The nanobody covered one face of ribosome hibernation promoting factor from Pseudomonadota: a helix bearing both hydrophobic and charged side chains, and the N-terminal strand beside it. Nothing here was measured, as all structures were predicted and every binding outcome was inferred from them.

Target: MNLNLSGHHLEITPAIREHVVSKLGKIERHFDNMIDVNVILSVEKLKQKAEANVHLSGKTIFVESDDTNLYVAIDNLIEKLDRQIIKHKEKQAARRHDESGNPPAVGQE

Starting nanobody: EVQLVESGGGLVQTGDSLRLSCAASGSDGPFFFMAWFRQAPGKQRELVARVGYGGYTNYADFAKVRFTISRDTAKQTVYLQMSSLRPEDTAVYYCAVIDLSRTYWGQGTQVTVSS

Predicted complex (target, then binder):
Amino acid sequence: MNLNLSGHHLEITPAIREHVVSKLGKIERHFDNMIDVNVILSVEKLKQKAEANVHLSGKTIFVESDDTNLYVAIDNLIEKLDRQIIKHKEKQAARRHDESGNPPAVGQE
Amino acid sequence: EVQLVESGGGLVQTGDSLRLSCAASGSDGPFFFMAWFRQAPGKQRELVARVGYGGYTNYADFAKVRFTISRDTAKQTVYLQMSSLRPEDTAVYYCAVIDLSRTYWGQGTQVTVSS
């Protein structure tokens, strides 16, 4: 599993990084089946945007959120992502997926 | 610059226990995942266990019953308690950590289990 945080026209400060790590930690139980997680934070004039592109086995999830406050945009982004992952897992449960663990997260393709 | 130092490996007998430690230094933290991998001669490196920032753990099937991973986030340290060791557990054990940019690897610690 690859996990990446980047900024466009925005410096990723230690405070921003810690906030993202903390919020992702609240949904980390979902990461067993994730291949790639890419989070992009950006600023354009007065608009602050958070985007996530998450690659699961057989599906890609995209979510985004805007706010005048970057931390609010991040919080809303994580909430949307959590809902989308749950929705995906409910569809997979209907197919009776029988998986015992994913390949290692560190060094994963 | 992040550096990982593993300790606690050694030569033990079948049925023994060992506790591995890995301390991260030079860190700007926080690390999202901390993990243990192992590699036996002639085999691919494989995940043993990982633990997330929020404490969620994940284990390989062979480790689920006999091994326990834990972390002390304040000390930037991850542990692996290994019980009921078998000769097939003989490998170099590697510590790994992920911050939202890259994976850092330790040099490894040898665990040898004699029959």

Numbering runs sequentially along each chain, without an antibody scheme. At the start, binder F32 and F33 in CDR1 and L100 in CDR3 lay against hydrophobic target residues, including L3, L5, V21 and F31, while CDR2 hydrogen-bonded to target E28 and D32. Each mutant was compared with the baseline, the best design up to then.

## Mutant 1

F32Y/Y53F/G54A was computed to be favorable. In CDR1, Y32 kept the ring against target L3, V21, L24 and F31, and its added hydroxyl allowed hydrogen bonds to E28 and the backbone of L24 and G25. In CDR2, F53 still rested on target V21 and S22, while the methyl of A54 reached G25 and E28. No replacement could be credited alone, and all three entered the baseline.

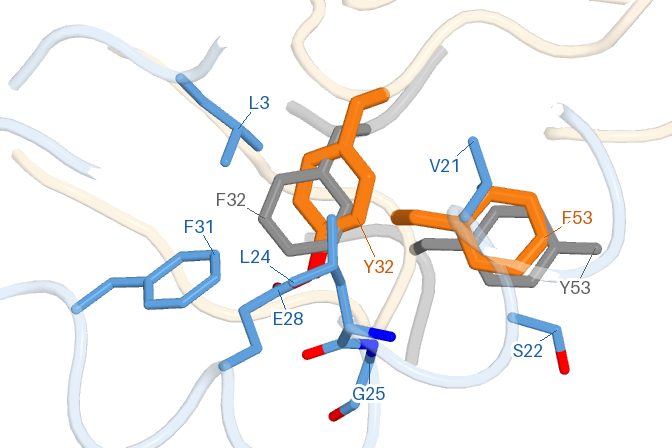
F32Y and Y53F near target V21, L24 and E28, with old side chains gray, new ones orange and target residues blue. Dashes in these pictures mark polar contacts in a single prediction; the text counts only contacts that most of the models share.

## Mutant 2

Y32N/F53L/G55K was predicted to destabilize the complex severely. The model could not place the binder reliably, so only the old contacts offered clues. Both rings covering target V21 were gone, and lysine may have strained the CDR2 turn, where G55 had bonded to target E28 through its backbone.

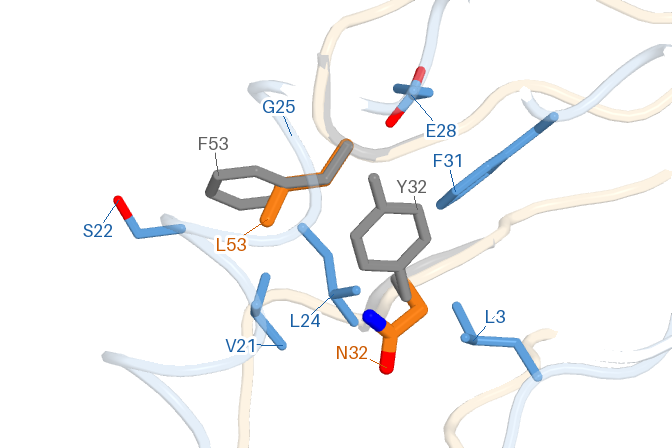
Y32N and F53L laid onto the baseline pose near target V21, L24 and F31.

## Mutant 3

I98Y, in CDR3, outperformed the baseline in silico. Isoleucine had made no lasting contact, whereas the longer tyrosine lay against target L3 and hydrogen-bonded to its backbone and to N4. Nearby, binder D99 met target R17, and S101 bonded to the L5 backbone. This fuller hold on the strand apparently outweighed losing Y32's bond to target G25 and F33's contact with target F31. I98Y was carried forward.

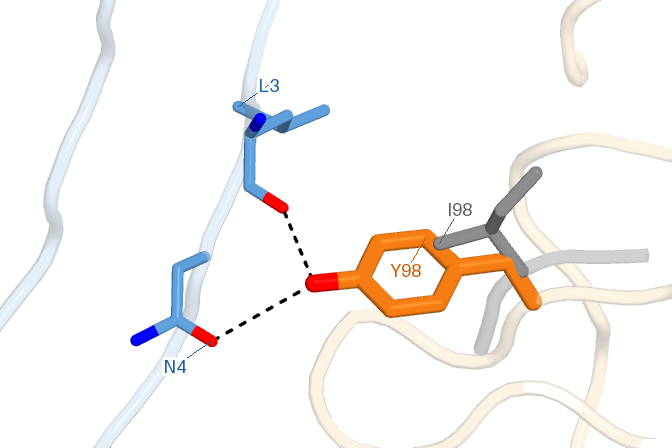
I98Y beside target L3 and N4.

## Mutant 4

With G52D/F53D/G55E, the binder was far less likely to bind, by the model, and had no dependable placement. These CDR2 replacements brought three carboxylates near target E28, inviting repulsion, and removed the ring from target V21 and S22.

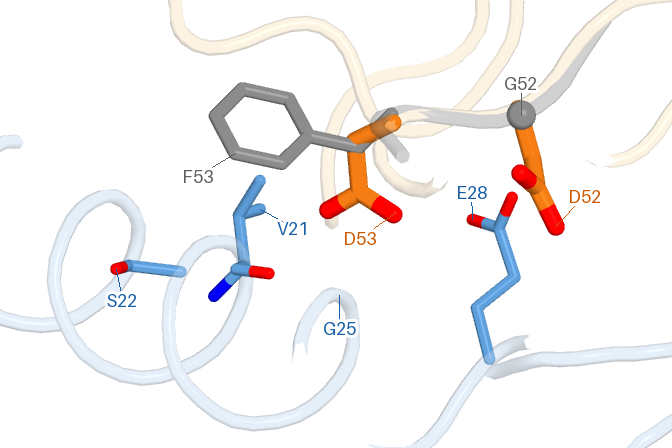
F53D and G52D laid onto the baseline pose near target V21, S22 and E28.

## Mutant 5

R50I, at the base of CDR2, was predicted to be very damaging. Arginine had hydrogen-bonded to the backbone of target M1, which an isoleucine side chain cannot do. That modest contact hardly explained why no credible complex emerged; arginine may also have supported the loop or complemented nearby acidic residues.

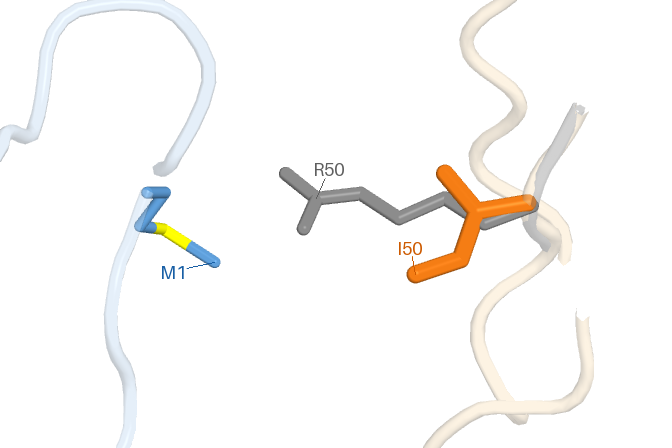
R50I laid onto the baseline pose beside target M1.

## Mutant 6

Y56I underperformed badly in silico, leaving the binding mode unresolved. This CDR2 tyrosine had leaned on target E28 and bonded to it through its backbone. Isoleucine retains that backbone group, so the likelier problems were the missing ring or a branched side chain ill suited to the turn.

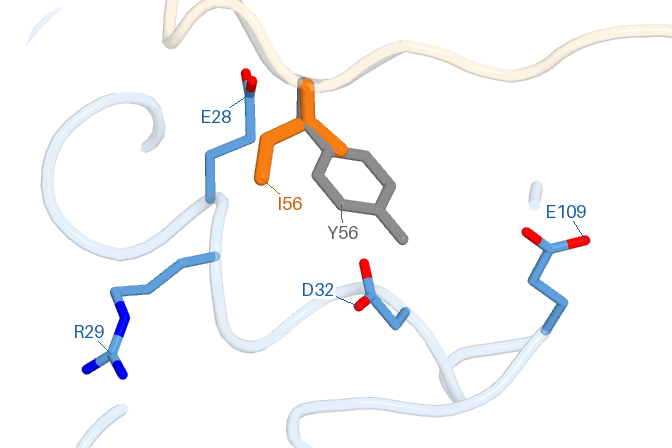
Y56I laid onto the baseline pose near target E28, R29 and D32.

## Mutant 7

Y32L/F53R was computed to be highly unfavorable, and no trustworthy arrangement was found. Leucine in CDR1 was still hydrophobic but could not reproduce Y32's hydrogen bond to target E28. Arginine in CDR2 put a charge where a ring had covered target V21. Either could have been responsible.

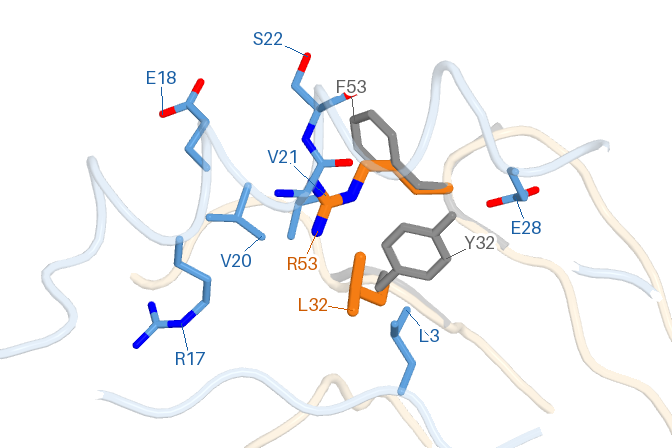
Y32L and F53R laid onto the baseline pose near target L3, V21 and E28.

## Mutant 8

G52N/Y56K was predicted to be strongly destabilizing, with the binder's position left uncertain. In CDR2, G52 had only grazed target E28 and may have had little room for a side chain. Lysine might seem a natural partner for E28, but it did not rescue a mutant lacking the Y56 ring.

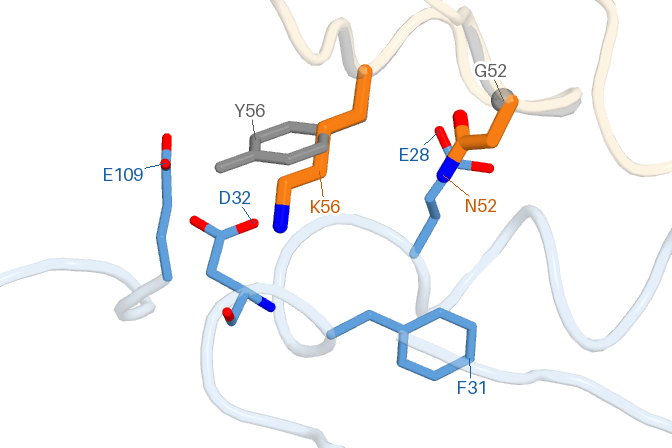
Y56K and G52N laid onto the baseline pose near target E28 and D32.

## Mutant 9

N58K/S101Q was predicted to be advantageous. In CDR3, Q101 preserved serine's bond to the backbone of target L5, and its longer side chain also reached I12 and hydrogen-bonded to R17. In CDR2, K58 merely brushed target D32, where asparagine had made no stable contact. Binder F33 regained target F31 and L100 reached L24, although R50 lost its bond to M1. The contacts pointed to Q101, but it was not tested alone. Both replacements joined the baseline.

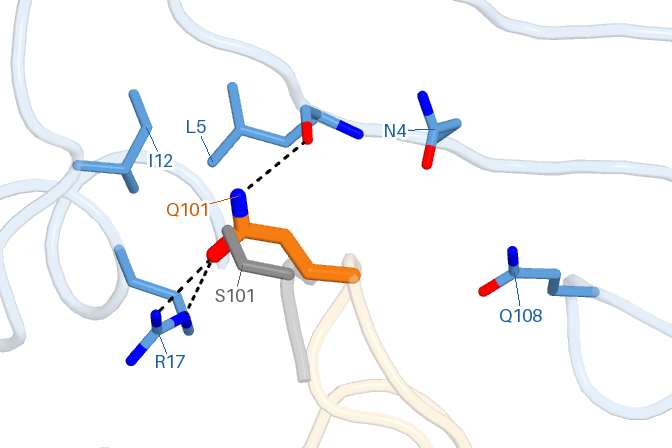
S101Q among target L5, I12 and R17.

## Mutant 10

R50E/G52D/Y98F was much less likely to bind, by the model, which settled on no clear pose. R50 and G52 had scarcely met the target, but making CDR2 acidic near target E28 was plausibly costly. In CDR3, Y98 had contacted target L3, V106 and G107, and phenylalanine lacked the hydroxyl available for bonding to the L3 backbone.

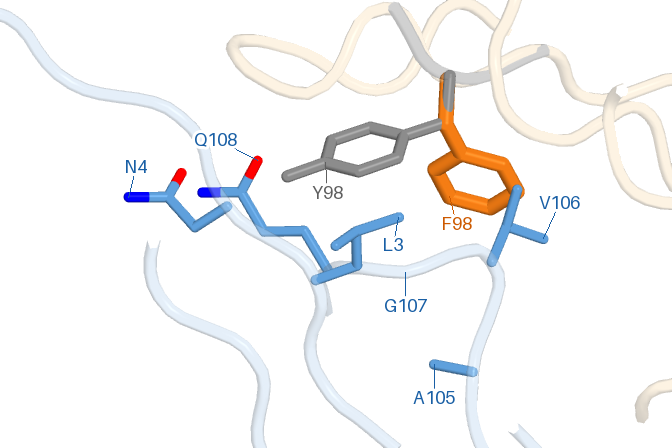
Y98F laid onto the baseline pose near target L3, V106 and G107.

## Mutant 11

F33R, in CDR1, was computed to be markedly unfavorable. Phenylalanine had nestled against target M1, L3 and F31, whereas arginine made only a hydrogen bond to the M1 backbone. The binder moved: F53 gained target G25, but Y32 lost F31 and its bond to L24, and A54 lost its bond to E28. A charged side chain seemed a poor match for this hydrophobic patch.

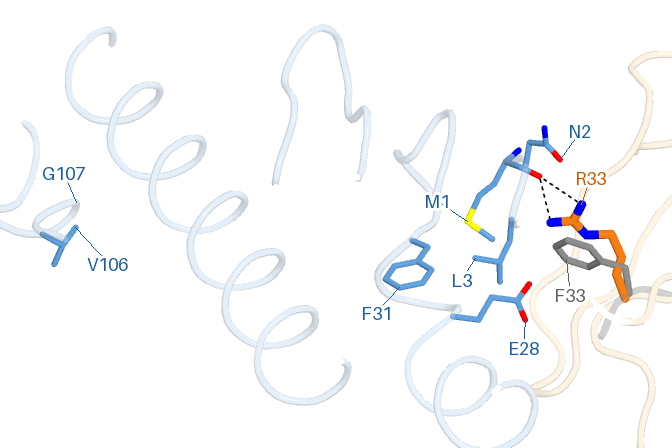
F33R beside target M1, L3 and F31.

## Mutant 12

Y32S/A35V/G52R fell far below the baseline in silico and yielded no reliable complex. Serine offered a hydroxyl without the ring that had spanned target L3, V21, L24 and F31. A35, in CDR1, had made no persistent target contact, so valine may have disturbed the nanobody itself, while arginine may have crowded CDR2.

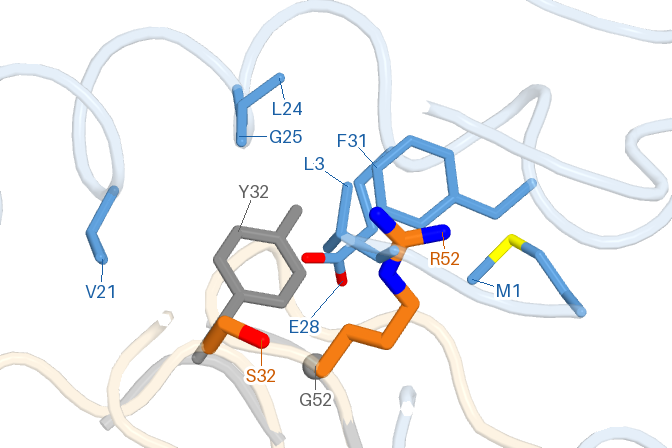
Y32S and G52R laid onto the baseline pose near target L24, E28 and F31.

## Mutant 13

Y32R/Y56R was predicted to be severely damaging, and the model could not orient the binder with confidence. Both tyrosines, in CDR1 and CDR2, had contacted target E28, so arginine offered complementary charge. It probably could not replace their flat surfaces, especially that of Y32 among hydrophobic target residues.

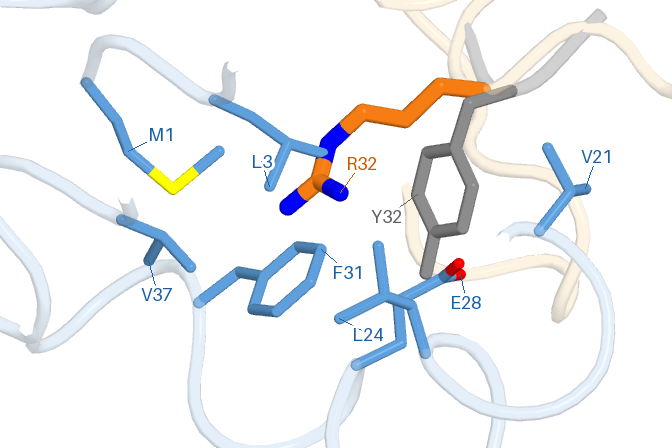
Y32R laid onto the baseline pose near target L3, L24, E28 and F31.

## Mutant 14

Y32F/Y98F/L100F was predicted to destabilize the complex greatly. The binder settled differently, with F32 lacking tyrosine's bonds to target L24 and E28, and F98 only skimming M1. In CDR3, the bulkier F100 still made broad contact, but its backbone paired with target N4 instead of L5. Binder D99 and Q101 lost target R17, and Q101 also lost I12. Keeping the side chains hydrophobic did not preserve CDR3's alignment along the strand.

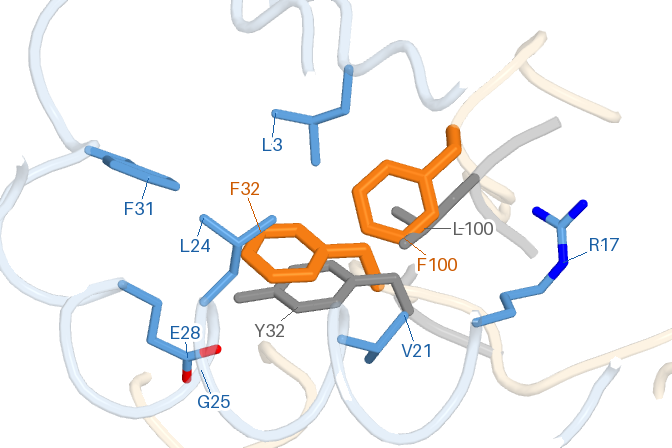
L100F and Y32F among target L3, V21, L24 and F31.

## Mutant 15

Y32L/R50K/R102N was computed to be very unfavorable. L32 reached only target L3 and V21, giving up L24, E28 and F31. Neither K50 in CDR2 nor N102 in CDR3 engaged the target consistently, and the arginines had made little or no contact. As the binder repositioned, Y56 traded target R29 for F31 and D32, while F33 and Y98 slipped off L3. Losing Y32 was the most visible explanation, though it was not isolated.

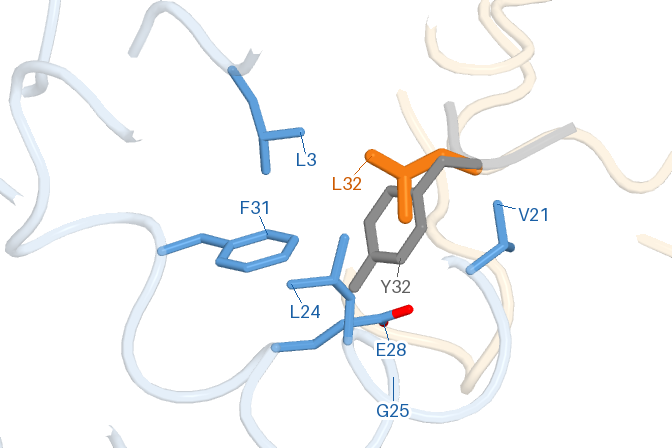
Y32L near target L3, V21, L24 and E28.

## Mutant 16

F33M/D99N/L100Y underperformed heavily in silico, without a well-defined binding mode. Methionine removed the CDR1 ring from target M1, L3 and F31. In CDR3, asparagine removed a negative charge beside target R17, and tyrosine brought bulk and a hydroxyl where leucine had fitted among target L3, L5, V20, V21 and L24.

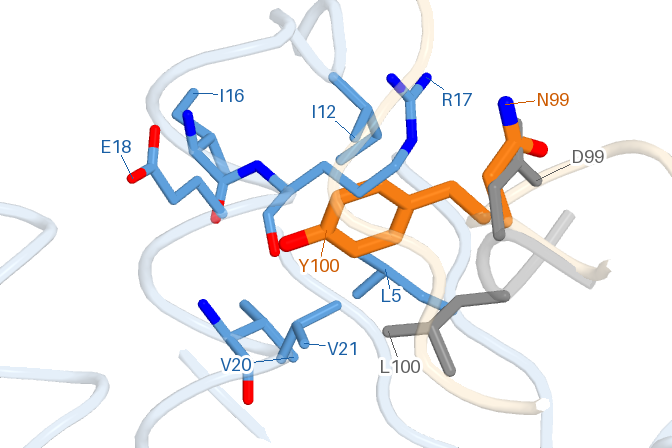
L100Y and D99N laid onto the baseline pose near target L5, R17 and V20.

## The resulting design

The best design was mutant 9, carrying F32Y/Y53F/G54A/N58K/I98Y/S101Q. It was far more likely to bind than the starting nanobody, by the model, and its interface was predicted with confidence.

Final nanobody: EVQLVESGGGLVQTGDSLRLSCAASGSDGPFYFMAWFRQAPGKQRELVARVGFAGYTKYADFAKVRFTISRDTAKQTVYLQMSSLRPEDTAVYYCAVYDLQRTYWGQGTQVTVSS

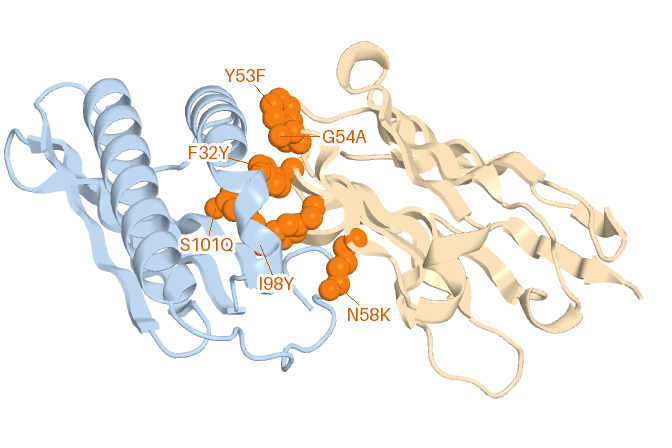
The whole final complex, with the target pale blue, the binder pale orange and side chains differing from the start as orange spheres.

The predictions favored covering the hydrophobic surface between the target's strand and helix with binder Y32, F33 and L100: a ring with a hydroxyl that reached target E28, a nonpolar ring, and a compact aliphatic side chain. Along the strand, they favored tyrosine at binder 98, backbone pairing of L100 with target L5, and the long, polar Q101 reaching target I12 and R17. In CDR2, they favored small residues at 52, 54 and 55, rings at 53 and 56, and backbone hydrogen bonds to target E28.

Single replacements argued against arginine at binder 33 and isoleucine at 50 or 56. Less directly, the combined mutants argued against removing Y32, enlarging G52 or L100, making CDR2 acidic, or trading interface rings for positive charges, even beside target E28.